The target was a DUF971 domain-containing protein from a Chloroflexota bacterium. Its binding site was formed mainly by strands and neighbouring loops.

Target sequence: MMAAELGVENVELSAEGVTIHWTDGHTCFYTGKYLRINCACAECVEEWTNRKLLDPATIDANIMALDYLKIGRYALQFLWSDGHYTGIYPFTMLRMLCQHVDDEG

The binder was a nanobody, starting from this sequence: EVQLQESGGGLVQAGGSLRLSCAASGRTYIIDFMGWFRQAPGKEREFVAEIDWSDGSTYYADSVKGRFTISRDNAKNTVYLQMNSLKPEDTAVYYCAAYSVTGHHGIYWGQGTQVTVSS

The two are predicted to dock like this:
Amino acid sequence: MMAAELGVENVELSAEGVTIHWTDGHTCFYTGKYLRINCACAECVEEWTNRKLLDPATIDANIMALDYLKIGRYALQFLWSDGHYTGIYPFTMLRMLCQHVDDEG
Amino acid sequence: EVQLQESGGGLVQAGGSLRLSCAASGRTYIIDFMGWFRQAPGKEREFVAEIDWSDGSTYYADSVKGRFTISRDNAKNTVYLQMNSLKPEDTAVYYCAAYSVTGHHGIYWGQGTQVTVSS
Repeated sequence: MMAAELGVENVELSAEGVTIHWTDGHTCFYTGKYLRINCACAECVEEWTNRKLLDPATIDANIMALDYLKIGRYALQFLWSDGHYTGIYPFTMLRMLCQHVDDEG
Repeated sequence: EVQLQESGGGLVQAGGSLRLSCAASGRTYIIDFMGWFRQAPGKEREFVAEIDWSDGSTYYADSVKGRFTISRDNAKNTVYLQMNSLKPEDTAVYYCAAYSVTGHHGIYWGQGTQVTVSS
């Protein structure tokens, strides 16, 4: 019938991390460091091998997304507190990275 | 390592027109989209328009729909922004952007070109 289109309803930034509310009703939470170390731009990942150029140990545990920008219809860019800005995160990548929070019991 | 060079900015009266150009060089084979963003003094950078490099489809911010047209010349790796019916609110530094989503997930920016619309 109709194909579902993946979209972002709302993005919330805080010192604790990034929360994305998706149009399909899902909500995803990402800590700043988790999202930052998964950056796939040319400064962070080697083109042909996907070898990580970014050393996660160099990223401050308290790194924070200071701002975001919707890039066209398909992605977000974040401005990081370490000054990094060259990465974009396609919506499909953000859904793959989504941290599901189960009850901790 | 994609380099972007904007041109075509300037001073124009309200109601007038201006055409911006942005030429890409370097590793241009990685580009999936090119687009335009703008930043007015004291405001956040905002999306204006984009064009899909493979199929030519376009997408515009609501504030510019019907007035601005993005187009491309693939042979020159160049994108254009035709700006018509300009308003003082369109005054900003306009930045060209190129972004990749199929290989790396990155965005590359030009240095910007000033557009000033006088009343």

Numbering runs sequentially along each chain, not by an antibody scheme. All structures were predicted, and every binding outcome was computed from them rather than measured.

At the start, the binder's framework lay against target Leu69, Ile71 and Gly72. Its third hypervariable loop, CDR3, met the target loops carrying Ala40 and Ile88, while CDR1 reached target Glu47. Each mutant was made from, and compared with, the best design so far, called the parent.

## Mutant 1: positions 107 and 108

The binder received leucine in place of Ile107 and tryptophan in place of Tyr108. Ile107 had packed against target Ile71, Gln77, Thr86 and Ile88, with a backbone hydrogen bond to Thr86; Tyr108 had grazed target Ala42. Predicted affinity fell sharply, and no reliable pose emerged. Leucine's different branching may have fitted poorly, though the tryptophan could also have been responsible.

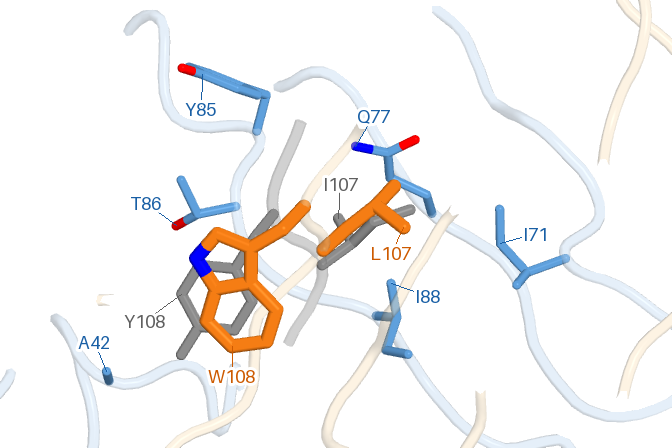
The Leu107 and Trp108 substitutions near target Ala42, Ile71 and Ile88, with old side chains gray, new ones orange and target residues blue. Here and below, any dashes link polar atoms that lie close in one sampled model; only those that persist from model to model count as bonds in the text.

## Mutant 2: positions 32 and 106

This mutant had asparagine in place of Asp32, which lacked a steady contact, and tyrosine in place of Gly106, which had brushed target Cys41, Thr86, Gly87 and Ile88. The result was a large predicted loss. The binder could not be placed confidently, perhaps because the ring crowded those target loops.

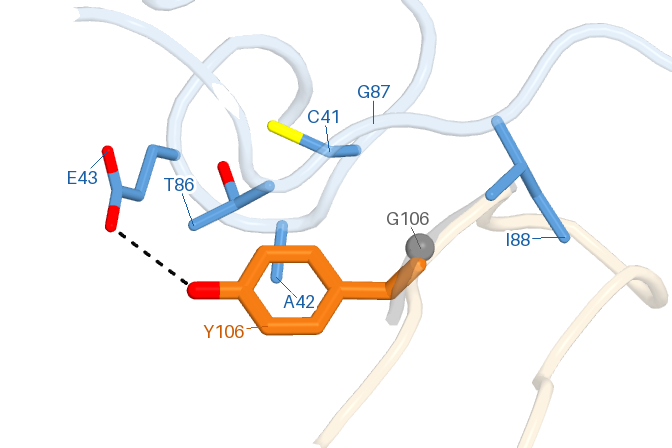
The Tyr106 substitution beside target Cys41, Thr86 and Ile88.

## Mutant 3: positions 104 and 105

Arginine went in place of His104 and methionine in place of His105. His104 had contacted target Cys41, Ala42, Val45 and Glu47, hydrogen-bonding to the backbone of the last two. His105 had rested on target Ala40, Ile88 and Pro90. Computed binding went down steeply. Without a dependable pose, neither substitution could be singled out.

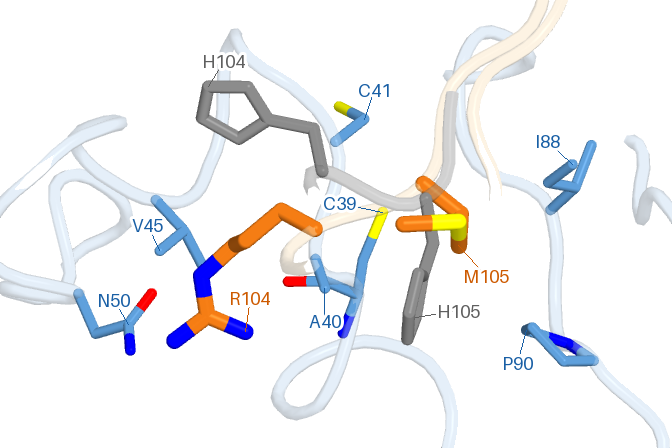
The Arg104 and Met105 substitutions, overlaid on the parent's pose, near target Ala40, Val45 and Pro90.

## Mutant 4: positions 27 and 107

Tyrosine in place of Arg27 accompanied leucine in place of Ile107. Arg27 had formed a salt bridge with target Glu47, and Ile107 had sat by target Ile71 and Ile88. The pair was predicted to be very harmful, leaving the pose uncertain. Sharing Leu107 with mutant 1 cast suspicion on leucine, although removing the positive charge offered another explanation.

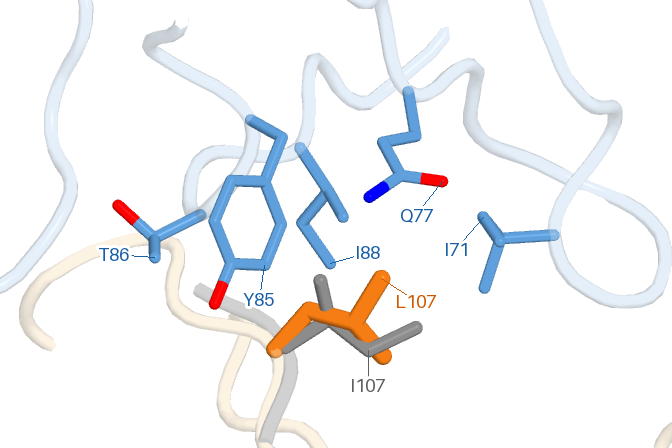
The Leu107 substitution among target Ile71, Gln77, Thr86 and Ile88.

## Mutant 5: positions 105 and 106

Here valine stood in place of His105 and lysine in place of Gly106. His105 had made backbone hydrogen bonds with target Ala40 and Ile88, while Gly106 had lightly touched the same loops. The mutant was predicted to bind far more weakly and had no convincing pose. Valine can make those bonds too, so lost ring packing or lysine's bulk and charge seemed likelier causes.

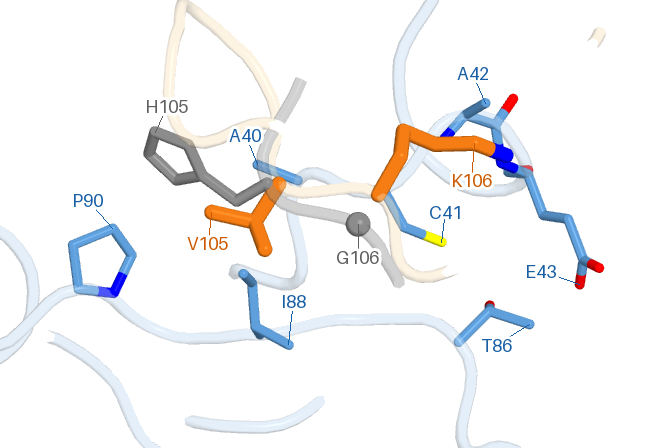
The Val105 and Lys106 substitutions, overlaid on the parent's pose, near target Ala40, Cys41 and Ile88.

## Mutant 6: positions 33 and 99

The substitutions were arginine in place of Phe33, which had no stable target partner, and threonine in place of Tyr99, which had leaned on target Ile71 and Ile88. A large predicted loss followed, with no trustworthy pose. Threonine was possibly too short to cover those hydrophobic side chains.

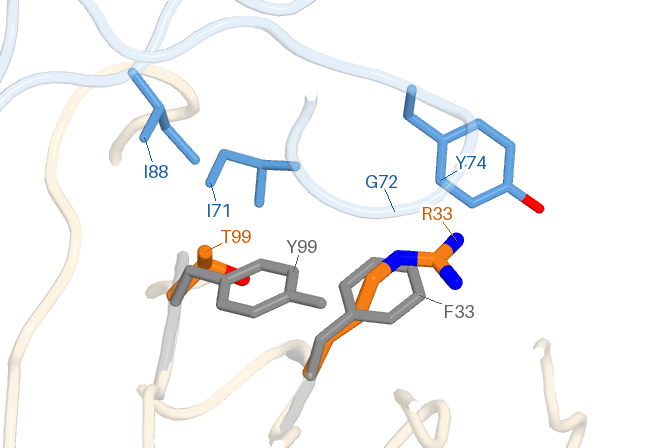
The Arg33 and Thr99 substitutions, overlaid on the parent's pose, near target Ile71, Tyr74 and Ile88.

## Mutant 7: positions 105 and 106

This mutant carried tyrosine in place of His105 and threonine in place of Gly106. The histidine had lain on target Ala40, Ile88 and Pro90, and the glycine had skimmed target Cys41 and Thr86. Predicted affinity rose, and the mutant became the parent.

Tyr105 kept histidine's packing and backbone bonds. Thr106 packed against target Cys41 and Thr86 and hydrogen-bonded to the backbone of target Ala42. A small polar side chain plausibly filled space that glycine had left, though neither substitution was tested alone. Elsewhere, binder Tyr29 lost its hydrogen bond to target Glu47, and binder Tyr99 and His104 stopped packing against target Ile88 and Val45, respectively.

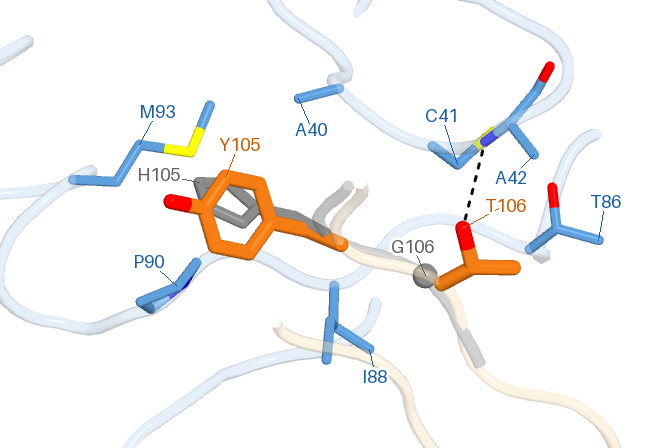
The Tyr105 and Thr106 substitutions with target Ala40, Cys41, Ala42 and Pro90.

## Mutant 8: positions 30 and 101

Glutamate was put in place of Ile30 and serine in place of Val101. The old residues had only just reached target Glu47 and Ile88, respectively. Computed binding went down. Ser101 made no steady contact, and Glu30 lay close to target Glu47, suggesting repulsion between like charges.

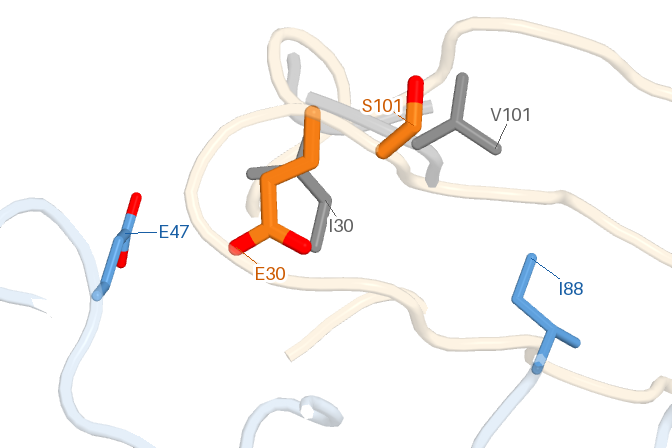
The Glu30 and Ser101 substitutions with target Glu47 and Ile88.

## Mutant 9: positions 50 and 107

Asparagine in place of Glu50 came with valine in place of Ile107. Glu50 had brushed target Gly72 and Arg73, whereas Ile107 had nestled against target Ile71 and Ile88. Predicted affinity fell a long way, and the pose was unresolved. Valine, one carbon smaller, may have left a gap.

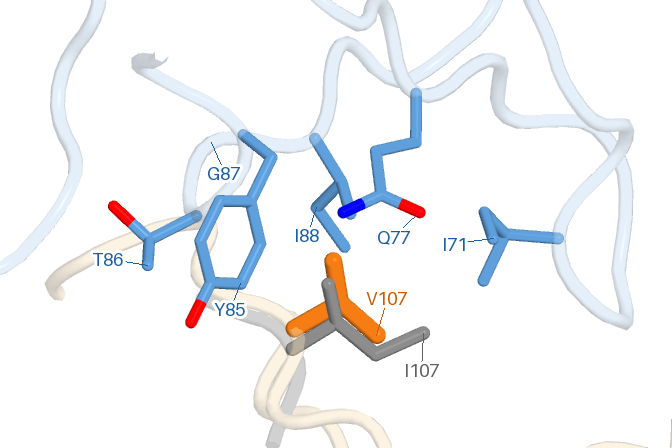
The Val107 substitution among target Ile71, Gln77 and Ile88.

## Mutant 10: positions 99 and 102

The binder took arginine in place of Tyr99 and leucine in place of Thr102, residues that had packed against target Ile71 and Trp48, respectively. This was predicted to be strongly harmful. No reliable complex emerged, but putting a charge beside hydrophobic Ile71 was a plausible cost.

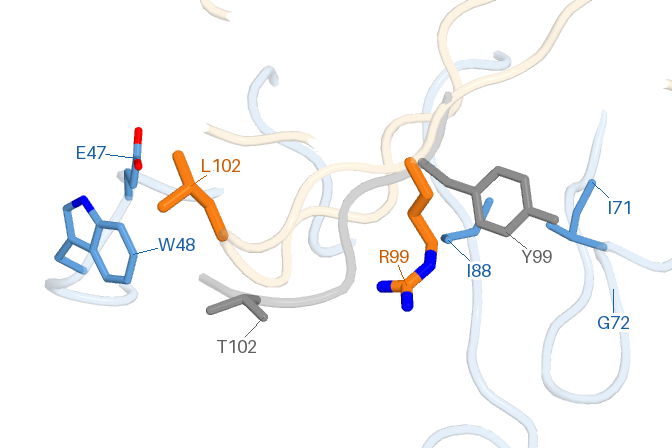
The Arg99 and Leu102 substitutions, overlaid on the parent's pose, near target Trp48 and Ile71.

## Mutant 11: positions 104 and 106

Lysine stood in place of His104, which had touched target Cys41, Ala42 and Glu47, and valine in place of Thr106, which had hydrogen-bonded to Ala42. Computed binding went down heavily, and the binder's placement was doubtful. Valine resembles threonine but lacks its hydroxyl, which may have mattered. Lysine brought no evident rescue, despite the acidic target residue nearby.

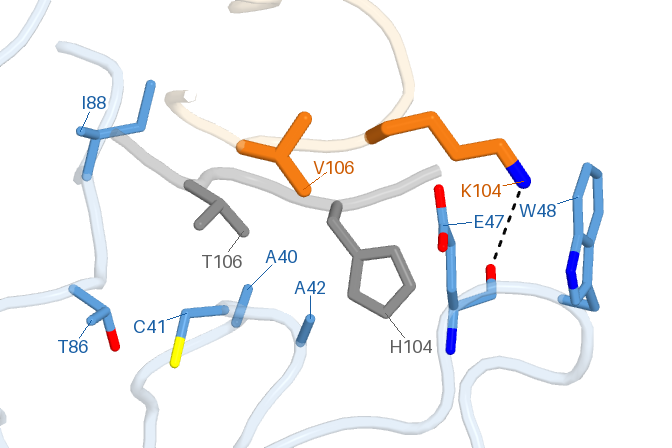
The Lys104 and Val106 substitutions near target Cys41, Ala42 and Glu47.

## Mutant 12: positions 99 and 105

Valine in place of Tyr99 was paired with leucine in place of Tyr105. The first ring had covered target Ile71, the second target Ala40, Ile88 and Pro90. The predicted loss was large, with no credible pose. Smaller aliphatic groups perhaps could not replace the rings' broad surfaces.

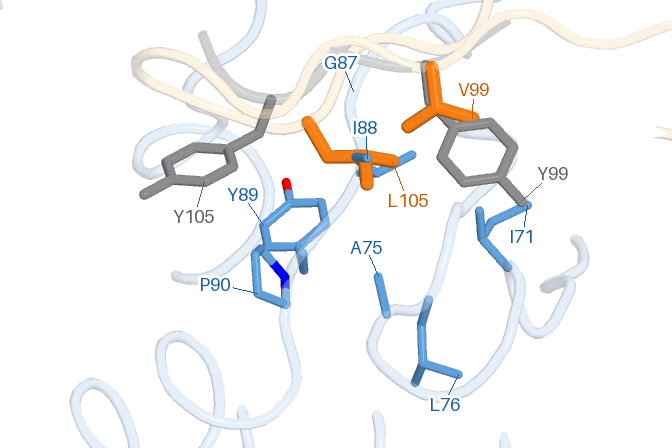
The Val99 and Leu105 substitutions, overlaid on the parent's pose, near target Ile71, Ile88 and Pro90.

## Mutant 13: positions 99 and 104

This mutant had tryptophan in place of Tyr99 and leucine in place of His104. Tyr99 had contacted target Ile71, and His104 target Cys41, Ala42 and Glu47. It was predicted to bind more tightly and became the parent, retaining Tyr105 and Thr106.

Trp99 spanned target Ile71 and Ile88, and Leu104 lay against target Ala42, Val45 and Glu47, although binder Thr106 no longer packed against target Thr86. Better hydrophobic coverage was a likely reason for the predicted gain, but the credit could not be divided.

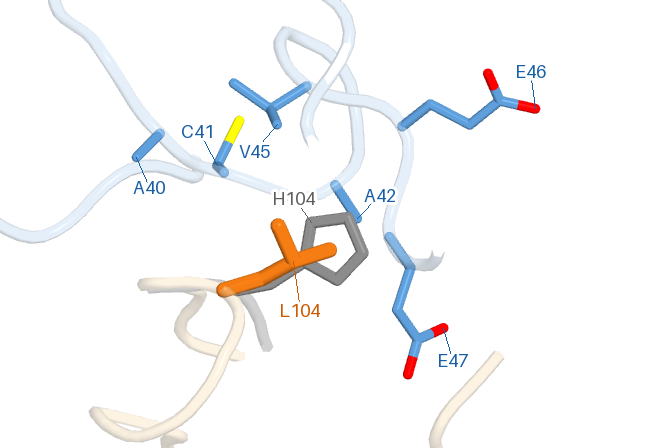
The Leu104 substitution beside target Ala42, Val45 and Glu47.

## Mutant 14: positions 29 and 99

Phenylalanine went in place of Tyr29, which had grazed target Glu47 and Trp48, and tyrosine in place of Trp99, which had covered target Ile71 and Ile88. Predicted affinity fell markedly. Phe29 had no steady contact, yet Tyr99 still reached both isoleucines, so the contacts did not explain so large a drop.

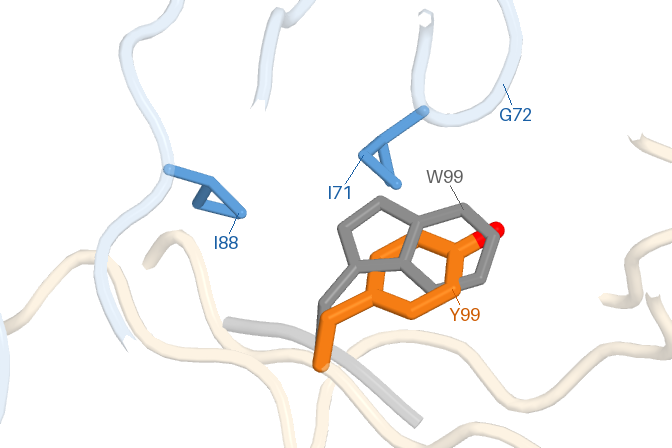
The Tyr99 substitution near target Ile71, Gly72 and Ile88.

## Mutant 15: positions 106 and 107

The substitutions were asparagine in place of Thr106, a partner of target Cys41 and Ala42, and phenylalanine in place of Ile107, a partner of target Ile71, Gln77, Thr86 and Ile88. The mutant was predicted to bind much more weakly. Its pose was unreliable; either larger side chain might have overfilled its space.

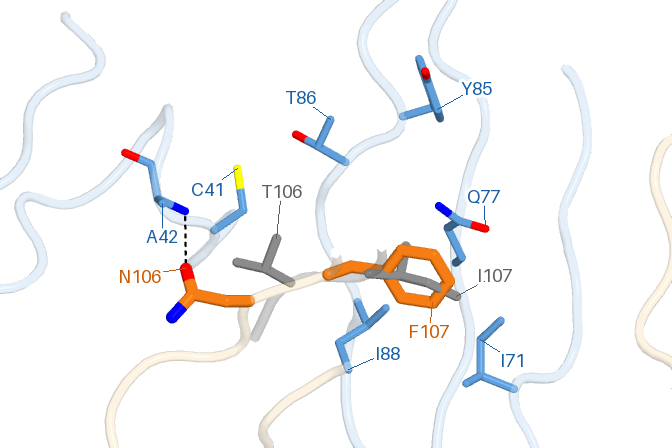
The Asn106 and Phe107 substitutions near target Cys41, Ile71 and Thr86.

## Mutant 16: positions 105 and 107

Alanine was put in place of Tyr105, which by then touched target Met93 as well as Ala40, Ile88 and Pro90, and aspartate in place of Ile107, which also contacted target Ile88. A severe predicted loss resulted, without a dependable pose. Removing a ring and placing a charge in hydrophobic surroundings could each have contributed.

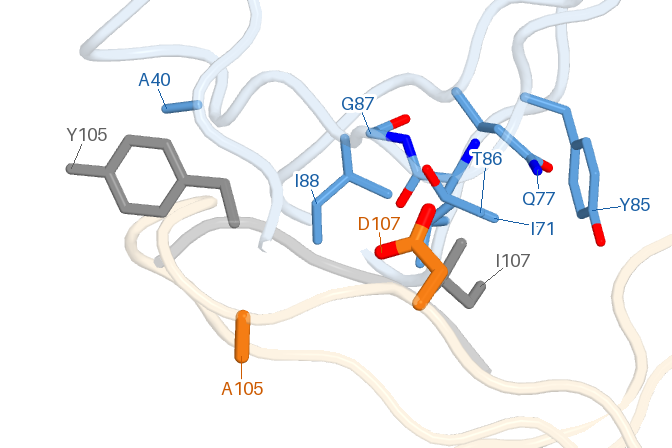
The Ala105 and Asp107 substitutions, overlaid on the parent's pose, near target Ala40, Ile71 and Ile88.

## Mutant 17: positions 59 and 105

Tryptophan stood in place of both Tyr59, which had rested on target Arg73, and Tyr105, which had covered target Ala40, Ile88, Pro90 and Met93. Computed binding went far down. Trp59 kept its contact and Trp105 its backbone bonds, but the latter lost packing against Ala40 and Met93, suggesting a poorer fit. New contacts from binder Arg45 to target Leu69 and binder Trp109 to target Gln77 did not compensate.

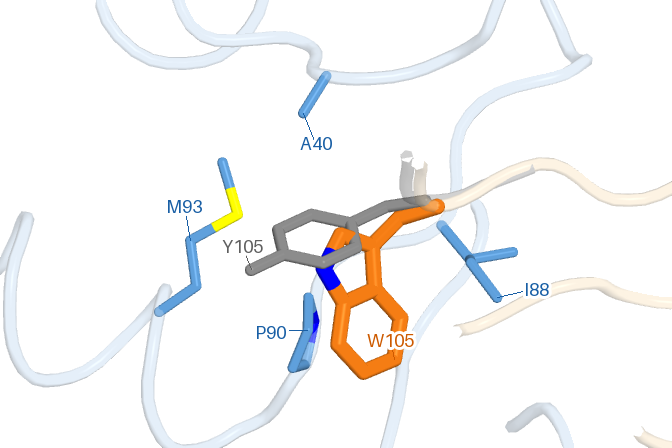
The Trp105 substitution with target Ala40, Ile88, Pro90 and Met93.

## Mutant 18: positions 106 and 107

Aspartate in place of Thr106 accompanied serine in place of Ile107. Thr106 had engaged target Cys41 and Ala42, and Ile107 target Ile71, Gln77, Thr86 and Ile88. The combination was predicted to be highly harmful.

Asp106 kept threonine's partners, and Ser107 hydrogen-bonded to target Gln77 while retaining the backbone bond to Thr86. Binder Arg45 and Leu104 also gained contacts with target Leu69 and Cys41, respectively. Isoleucine's packing was gone, however, which probably outweighed these additions, though aspartate's charge may also have hurt.

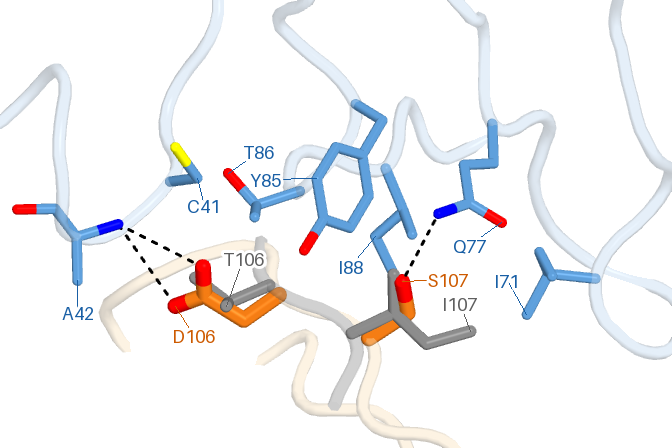
The Asp106 and Ser107 substitutions near target Cys41, Ala42, Gln77 and Thr86.

## What the predictions favored

The best design was mutant 13, carrying Trp99, Leu104, Tyr105 and Thr106. It was predicted to bind far more tightly than the starting design, with moderate confidence in the modelled interface.

Final sequence: EVQLQESGGGLVQAGGSLRLSCAASGRTYIIDFMGWFRQAPGKEREFVAEIDWSDGSTYYADSVKGRFTISRDNAKNTVYLQMNSLKPEDTAVYYCAAWSVTGLYTIYWGQGTQVTVSS

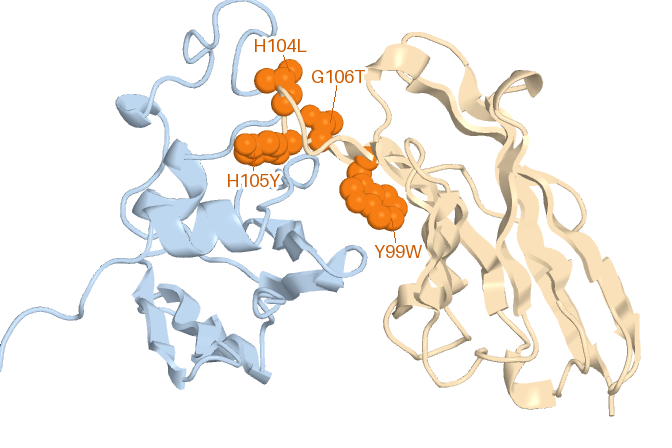
The final complex, with the target pale blue, the binder pale orange and side chains that differ from the start as orange spheres.

CDR3 carried much of the interface. Around it, binder Phe37 and Trp109 covered target Leu69, binder Phe33 met target Tyr74, and binder Arg27 and Glu50 formed salt bridges with target Glu47 and Arg73, respectively.

Because substitutions always came in pairs, preferences at single positions remained inferences. The predictions favored a large aromatic at binder position 99, over target Ile71 and Ile88, and an uncharged, hydrophobic leucine at 104. They favored a tyrosine-sized ring at 105, a small hydroxyl-bearing threonine at 106 and isoleucine at 107, with the backbone hydrogen bonds of 105 and 107 intact. They disfavored small or charged residues at 99, positive charge at 104, aliphatic groups or tryptophan at 105, bulk or charge at 106, every replacement tried at 107, and an acidic side chain beside target Glu47.